# Design review: an antibody Fv against rat S100 calcium-binding protein

The target was an S100 calcium-binding protein from Rattus norvegicus.

Target sequence: MAQNLTSTEQEIMELLMILQEFSVKKIDKLDVQEVKRLFREELPNFLKAMDEATKNKILNDKGKEMPFDEIWDMIGRMALEYRKKNSNALKD

Starting Fv, numbered sequentially along each chain: VH: QVQLVQSGAEVKKPGASVKVSCKVSGYSITGLDTHWVRQAPGKGLEWMGGFYPYYGVAIYAQKFQGRVTMTEDTSTDTAYMELSSLRSEDTAVYYCATRDISQRGGAKIDPWGRGTLVTVSS VL: QSALTQPPSASGSPGQSVTISCTGTSSDVRDLNYVSWYQQHPGKAPKLMIYEVSKRASGVPDRFSGSKSGNTASLTVSGLQAEDEADYYCSSSGPSGSRLVFGTGTKVTVL

This is the structural model for those sequences.
């Protein structure tokens, strides 16, 4: 019997479902092209907020497959960087 | 071919609950995401939520959170949508619609059931 | 929750083309990458015609085409035929098909 998730838990599961839809092989990893497509299509504002050196390192890392736990960590860091650059309370 | 057979029309009073069924044949329900969409008479389509068996979760539209439950019985390949605390505004045709999880494209929702009319009147 | 706005009606003569727009609200949180179009004849279930903006569902003739520009998606029905007379709904979702938002609907009349 399925459990009733809280609204927050549903949002977290939806993010996992989104990552899975970008995996052509239907595995818990994305290759570099799939990561590029995910960021470009779903996270364009976060991508624009990244510094260019970090962006180039991530998007040009040849031949690497990135497991979902690393993608989760990266998305979390991207969200914090976006807030840092765009929050009136945190601006320097 | 995936075929969807929905339960028959229902008449309910305000405050009651309704449980609509959607039997899947020609495919295992565990291979399908099942969506529930309703349409009030003369109105447009409204997504209520979906059940995603690979993840074991239901995702509900915020409007229905707390009043809707979507479940599946894999032994009968049947999906269920239960809506509680019914009001006259809940009068609608309720559709089930499926997406094949083996195919890329979560937004490719096909086929749809024929719909179940639920009438809520005092 | 955001709505997608469509013209309430559109019409054309047999053999002509009809284009239906689907425009997000001013606070559209989606970039319209996962727009679908549904055809619905009276008393019938919706039928998927187009998904992911421009991909035709199985068995859908190529006279149905989809596109987007900015915050507007469009369905074009060329070579209009009598059976194309129906209601048409756009929808937008995320990549997983959840959080569907449907357009207001367009009644297409074949003159």
């Amino acid at each position: 019997m399925a459990q009733n998730l809280t609204s927050t838990e549903q949002e977290i599961m939806e993010l996992l479902m989104i990552l899975q839809e970008f995996s052509v092989k239907k595995i818990d990893k994305l290759d570099v092209q799939e990561v590029k497509r995910l960021f470009r299509e779903e996270l364009p504002n976060f991508l624009k907020a990244m510094d260019e050196a970090t962006k180039n390192k991530i998007l040009n890392d040849k031949g690497k497959e990135m497991p979902f736990d690393e993608i989760w960590d990266m998305i979390g860091r991207m969200a914090l960087e976006y807030r840092k650059k765009n929050s009136n309370a945190l601006k320097d | 071919q995936v075929q969807l057979v929905q339960s028959g029309a229902e008449v309910k009073k305000p405050g009651a609950s309704v449980k609509v069924s959607c039997k899947v044949s020609g495919y295992s329900i565990t291979g399908l995401d099942t969506h529930w969409v309703r349409q009030a008479p003369g109105k447009g389509l409204e997504w209520m939520g979906g059940f995603y068996p690979y993840y074991g979760v239901a995702i509900y539209a915020q409007k229905f959170q707390g009043r809707v439950t979507m479940t599946e019985d894999t032994s009968t390949d049947t999906a269920y949508m239960e809506l509680s605390s019914l009001r006259s505004e809940d009068t609608a045709v309720y559709y089930c619609a499926t997406r094949d999880i083996s195919q890329r494209g979560g937004a490719k929702i096909d086929p749809w059931g024929r719909g179940t009319l639920v009438t809520v009147s005092s | 929750q955001s709505a997608l706005t469509q013209p309430p009606s559109a019409s054309g003569s047999p053999g002509q083309s009809v284009t239906i727009s689907c425009t997000g609200t001013s606070s559209d949180v989606r970039d319209l990458n996962y727009v679908s179009w549904y055809q619905q004849h009276p008393g019938k279930a919706p039928k998927l015609m187009i998904y992911e903006v421009s991909k035709r569902a199985s068995g859908v003739p190529d006279r149905f085409s989809g596109s987007k520009s900015g915050n507007t998606a469009s369905l074009t029905v060329s070579g209009l035929q009598a059976e194309d007379e129906a209601d048409y709904y756009c929808s937008s979702s995320g990549p997983s098909g959840s959080r569907l938002v449907f357009g207001t609907g367009t009644k297409v009349t074949v003159l």

All structures were computed, and the effects on binding drawn from them are predictions that no experiment has checked.

## CDR-H2 and CDR-L3

The first variant, heavy G56P in CDR-H2, was predicted to improve binding. The glycine had only grazed target A2, the proline made no lasting contact, and neighboring heavy Y55 lost its packing against target Q20. The contacts therefore did not explain the gain. Proline restricts a backbone that glycine leaves flexible, so it may have steadied the loop in a useful shape. This variant became the parent sequence.

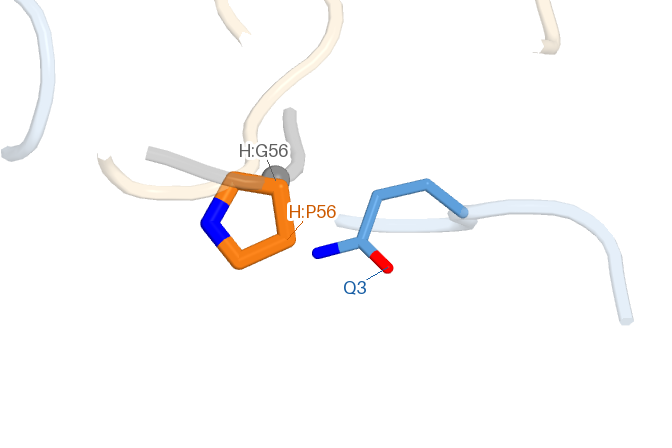
Heavy G56P is shown near target Q3, with the old residue in gray, the new one in orange and the target's residues in blue. Here and below, any dashes link polar atoms that lie close in one sampled model; a bond that most other predictions lack is treated as absent in the text.

Light P95A, in CDR-L3, left predicted binding essentially unchanged. The proline had rested against target I18, F22 and E42, whereas the smaller alanine reached only I18. The extra packing of the ring apparently contributed little, and the parent sequence kept its proline.

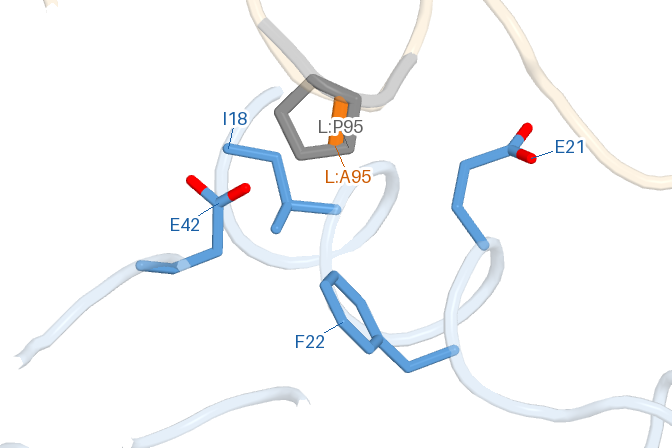
Light P95A is shown with target I18, E21, F22 and E42.

Combining heavy I101T in CDR-H3 with light R99N in CDR-L3 was predicted to impair binding. Light R99 had packed against target E14 and formed a salt bridge with it. The shorter, neutral asparagine offered only a hydrogen bond, and light S98 lost its own hydrogen bond to that glutamate. Heavy position 101 went from a glancing contact with target K26 to a backbone hydrogen bond, while heavy Y54 gained packing on target Q20 and heavy V57 left target L5. The weakened hold on E14 was a plausible cause, although neither substitution was tested alone. Both were dropped.

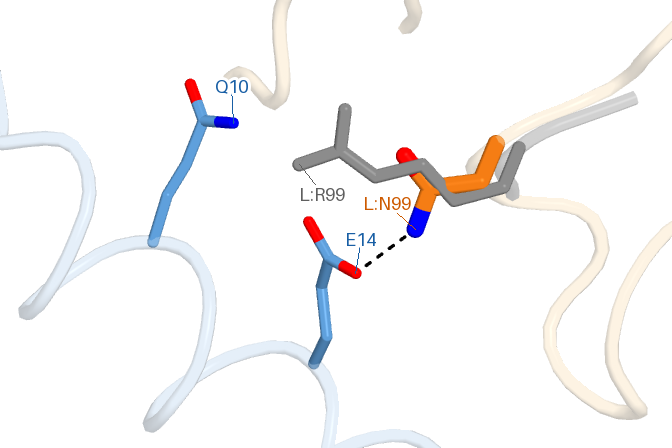
Light R99N is shown with target Q10 and E14.

Heavy Y52F, paired with the reversion heavy P56G, was predicted to impair binding. Phenylalanine lay against target M17 as the tyrosine had, and neither residue at heavy position 56 held a steady contact. In the light chain, P95 lost target F22, S96 moved from target M17 to I18, and S98 picked up M17. Since the proline had helped on its own, its removal was the likelier explanation. The parent sequence stayed as it was.

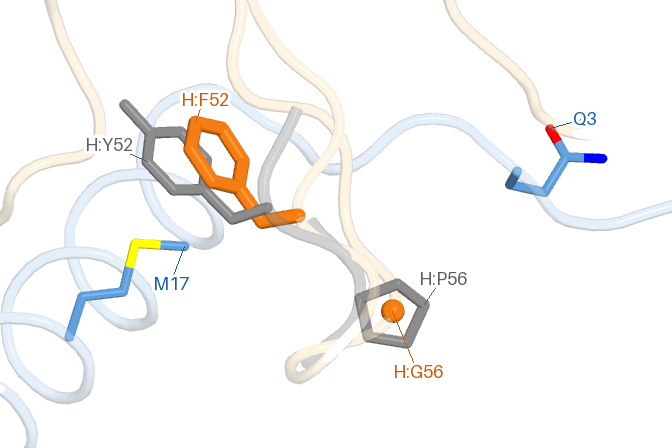
Heavy Y52F and P56G are shown with target Q3 and M17.

## The light chain and the target's glutamates

A variant carrying heavy Y52F and light G94R was predicted to improve binding. The glycine in CDR-L3 had made no stable contact, but the arginine formed salt bridges with target E11 and E14, about a helical turn apart, and light R99 also reached E11. Heavy F52 kept the packing on target M17, which evidently did not need a hydroxyl. Heavy Y60 lost a backbone hydrogen bond to target Q10, and heavy R104 no longer sat near the like charge of target R37. Better charge pairing probably drove the gain, though G94R was not isolated. Both substitutions entered the parent sequence.

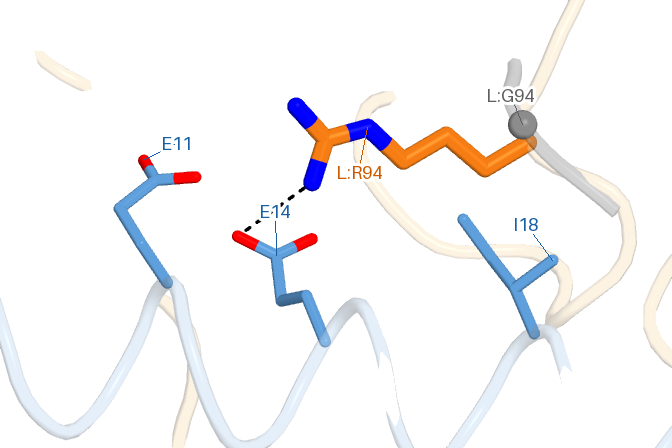
Light G94R is shown with target E11, E14 and I18.

Light P95K and light L100A together were predicted to improve binding, and both were carried forward. Where proline had packed on target I18, F22 and E42, lysine lay along target E21 and F22 and formed a salt bridge with E41, despite approaching the positive target R37. Light Y34 also gained packing and a hydrogen bond with target E42. Lysine's long hydrocarbon stem and charged tip seemed well suited to this mixed aromatic and acidic surface. Light position 100 had no persistent contact before or after, but an indirect contribution from the alanine could not be excluded.

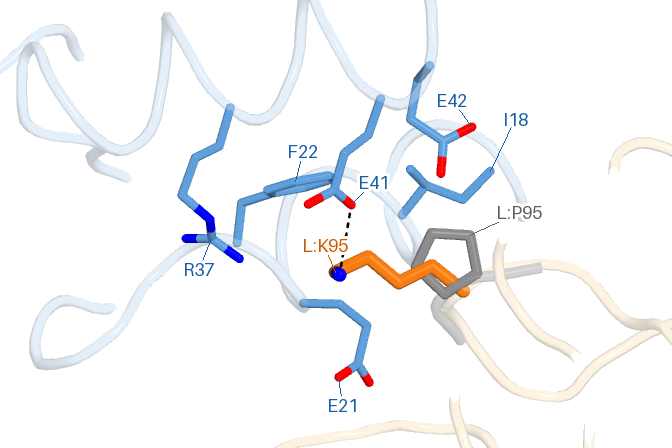
Light P95K is shown with target I18, E21, F22, R37, E41 and E42.

In CDR-L1, light D31S with light N33R made no appreciable difference to predicted binding. Neither residue at light position 31 engaged the target steadily. Light N33 had hydrogen-bonded to the backbone of target E41, and arginine replaced this with a salt bridge to E41 while coming close to target R37. The Fv shifted, giving light R94 salt bridges to target E21 and E42, but costing heavy R99 its bridge to E21 and light Y34 its hydrogen bonds to E41 and E42. Gains and losses appeared to cancel, and the pair was not kept.

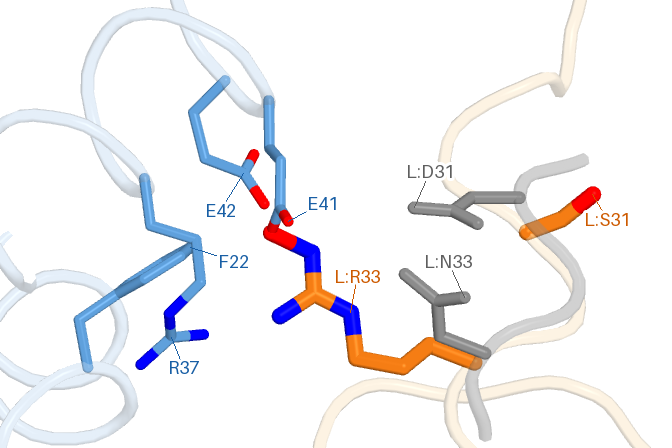
Light N33R and D31S are shown with target F22, R37, E41 and E42, with the earlier binder laid onto the new pose.

Heavy F52S with light R99Y was predicted to impair binding severely. In the parent sequence, heavy F52 had covered target M17, and light R99 had paired with target E11 and E14. The variant could not be placed reliably on the target, so its new contacts were unknown. Removing both an aromatic contact and a complementary charge may have undermined the interface, but their shares could not be separated. The variant was discarded.

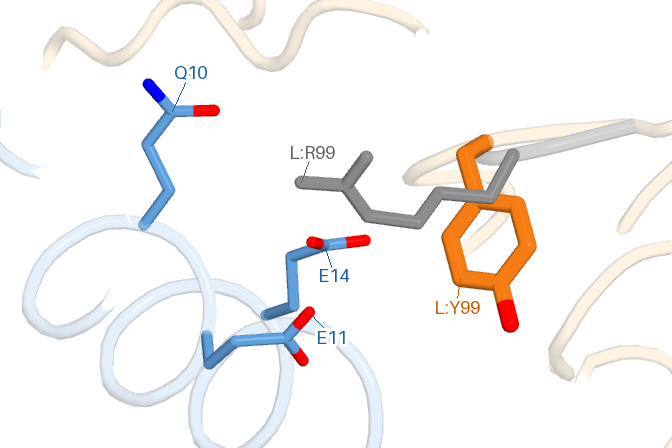
Light R99Y is shown with target Q10, E11 and E14, with the variant laid onto the earlier design's pose.

## CDR-H3 and CDR-L3

Predicted binding held about level with heavy R104D, a charge reversal in CDR-H3. The arginine had hydrogen-bonded to the backbone of target S23 and leaned on V24, whereas aspartate found no regular partner. As the Fv moved, light R94 took over the salt bridge to target E21 from heavy R99, and light N33 and Y34 lost their hydrogen bonds to target E41. The contacts with this target loop seemed dispensable, or at least replaceable. The parent sequence retained heavy R104.

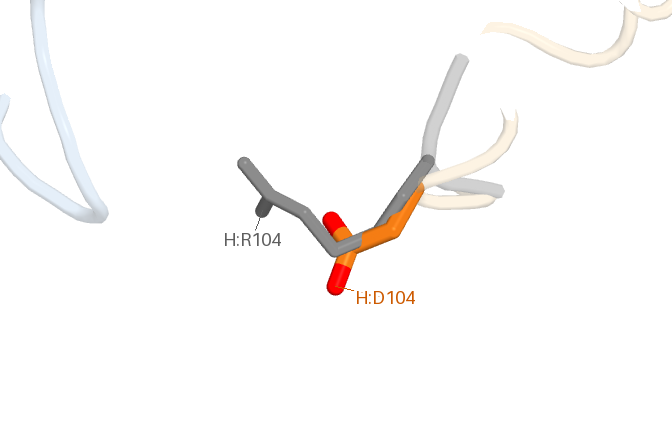
Heavy R104D is shown with the earlier binder laid onto the new pose and no target residue near enough to draw.

Light S96L was predicted to be roughly neutral for binding. Serine had touched target M17, and leucine extended that contact to target I18 and E21. The site evidently had room for a larger side chain, but covering more surface brought no clear benefit, and the substitution was not adopted.

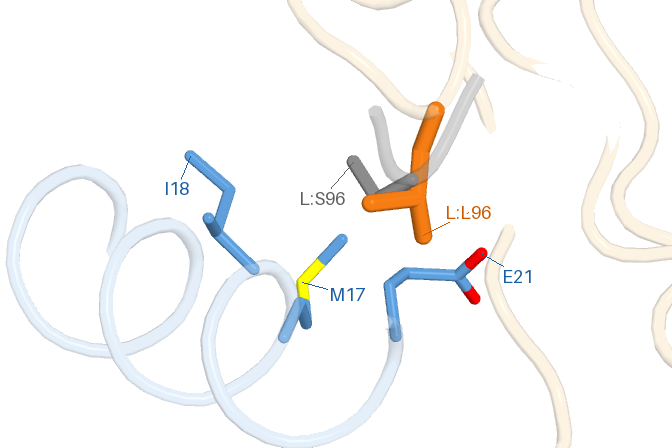
Light S96L is shown with target M17, I18 and E21.

The pairing of light R94K with light S96A was predicted to impair binding. Lysine preserved the charge but bridged to target E42 in place of E11 and E14. Alanine packed on target E21, where serine had met M17. Light K95 also lost its salt bridge to target E41, and light Y34 lost its hold on E42. Arginine's broad guanidinium group may have spanned E11 and E14 in a way that lysine's amine did not, although the alanine could have contributed. Neither substitution was kept.

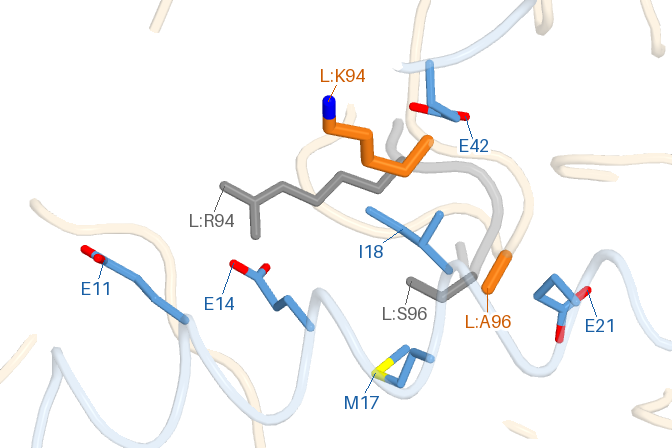
Light R94K and S96A are shown with target E11, E14, M17, I18, E21 and E42.

When light R94K was combined with heavy G105D, the variant was again predicted to impair binding. The lysine once more traded target E11 and E14 for E42. Heavy G105 had brushed target E21, and the aspartate made no sustained contact. Light N33 lost its hydrogen bond to target E41, while light Y34 exchanged its hydrogen bond to target E42 for one to R37. The same switch in both lysine variants pointed toward R94K, though adding an acid near target E21 might also have hurt. The parent sequence was unchanged.

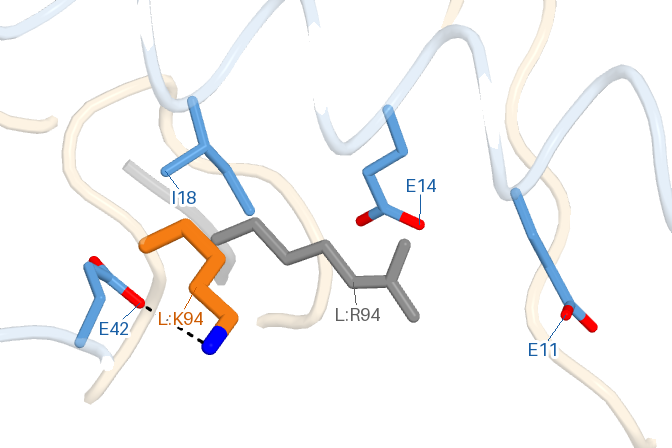
Light R94K is shown with target E11, E14, I18 and E42.

Light R94S together with light S96Y was predicted to impair binding greatly. Serine gave up the salt bridges to target E11 and E14 and put nothing in their place. Tyrosine kept the contact with target M17 and added packing and a backbone hydrogen bond with E21, while light Y34 stopped packing on target E42. A larger penalty than in the lysine variants was consistent with losing the charge altogether, but a cost from the bulky tyrosine remained possible. This variant was set aside.

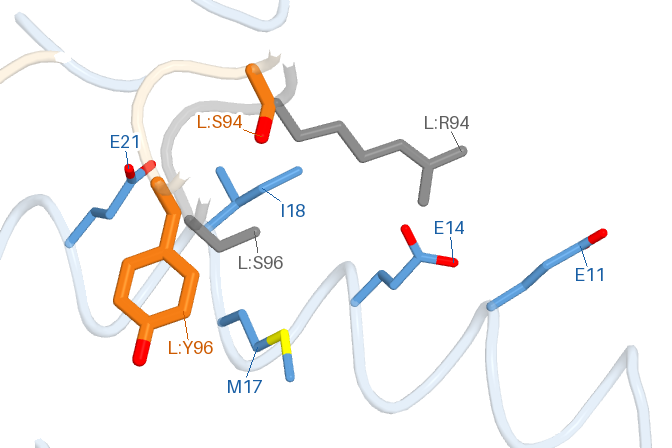
Light S96Y and R94S are shown with target E11, E14, M17, I18 and E21.

## The tyrosines of CDR-H2

Heavy Y54G was predicted to impair binding and was not retained. The tyrosine had only skimmed target Q20, I27 and D28, and glycine made no steady contact. Such faint contacts did not readily account for the result. The ring may have supported the loop, or glycine may have made it too flexible.

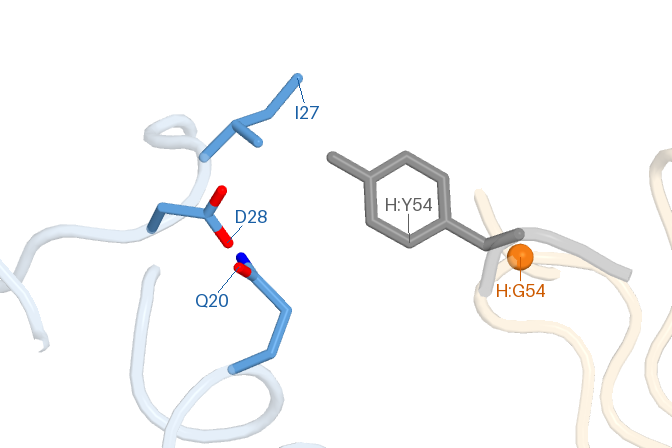
Heavy Y54G is shown with target Q20, I27 and D28.

For heavy Y55L, the prediction was impaired binding. Tyrosine had spread across target M13, L16 and M17, while leucine reached only the methionines. Heavy Y54 gained packing on target L16 and M17 and a hydrogen bond to D28, but heavy V57 lost target L5 and M13, and light Y34 lost its hydrogen bond to target E41. Hydrophobicity alone seemed insufficient, with the broad ring fitting this patch better than a branched side chain. The parent sequence kept heavy Y55.

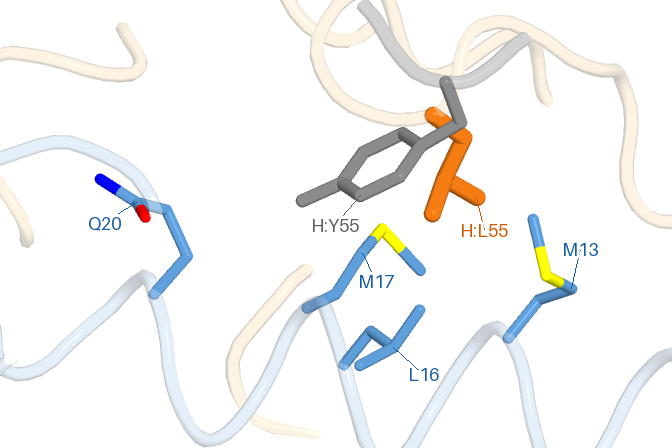
Heavy Y55L is shown with target M13, L16, M17 and Q20.

## The whole interface

The best design carried heavy Y52F and G56P with light G94R, P95K and L100A. It was predicted to bind far better than the starting Fv, with moderate confidence in the modeled interface.

Final sequence: VH: QVQLVQSGAEVKKPGASVKVSCKVSGYSITGLDTHWVRQAPGKGLEWMGGFFPYYPVAIYAQKFQGRVTMTEDTSTDTAYMELSSLRSEDTAVYYCATRDISQRGGAKIDPWGRGTLVTVSS VL: QSALTQPPSASGSPGQSVTISCTGTSSDVRDLNYVSWYQQHPGKAPKLMIYEVSKRASGVPDRFSGSKSGNTASLTVSGLQAEDEADYYCSSSRKSGSRAVFGTGTKVTVL

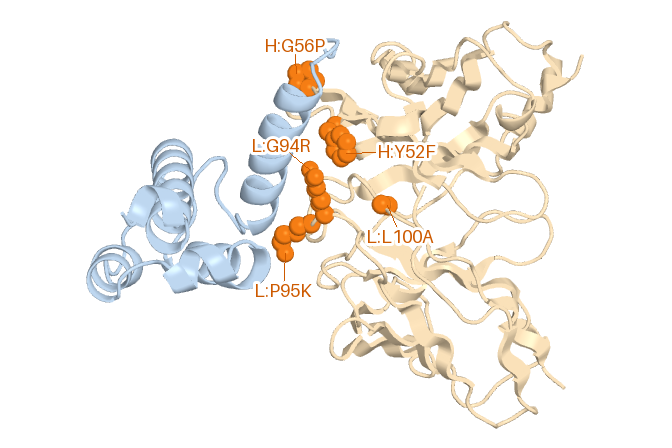
The final complex is shown with the target in pale blue, the binder in pale orange and the side chains that differ from the start as orange spheres.

The predictions favored positive side chains in CDR-L3 facing the target's glutamates: arginines at light positions 94 and 99 for target E11 and E14, and lysine at light position 95 for target F22 and E41. These preferences were inferred from paired substitutions, but every variant that replaced either arginine fared worse, even with lysine at light position 94. Light Y34 at target E41 and E42, and heavy R99 at target E21, added to the modeled polar network, though neither was varied.

On the hydrophobic patch of target M13, L16 and M17, the predictions favored aromatic rings at heavy positions 52 and 55, supported by heavy Y54 and P56. They argued against shrinking those rings or placing glycine at heavy position 54 or 56. They offered no clear reward for extra bulk at light position 96, more positive charge in CDR-L1 or charge reversal at heavy position 104.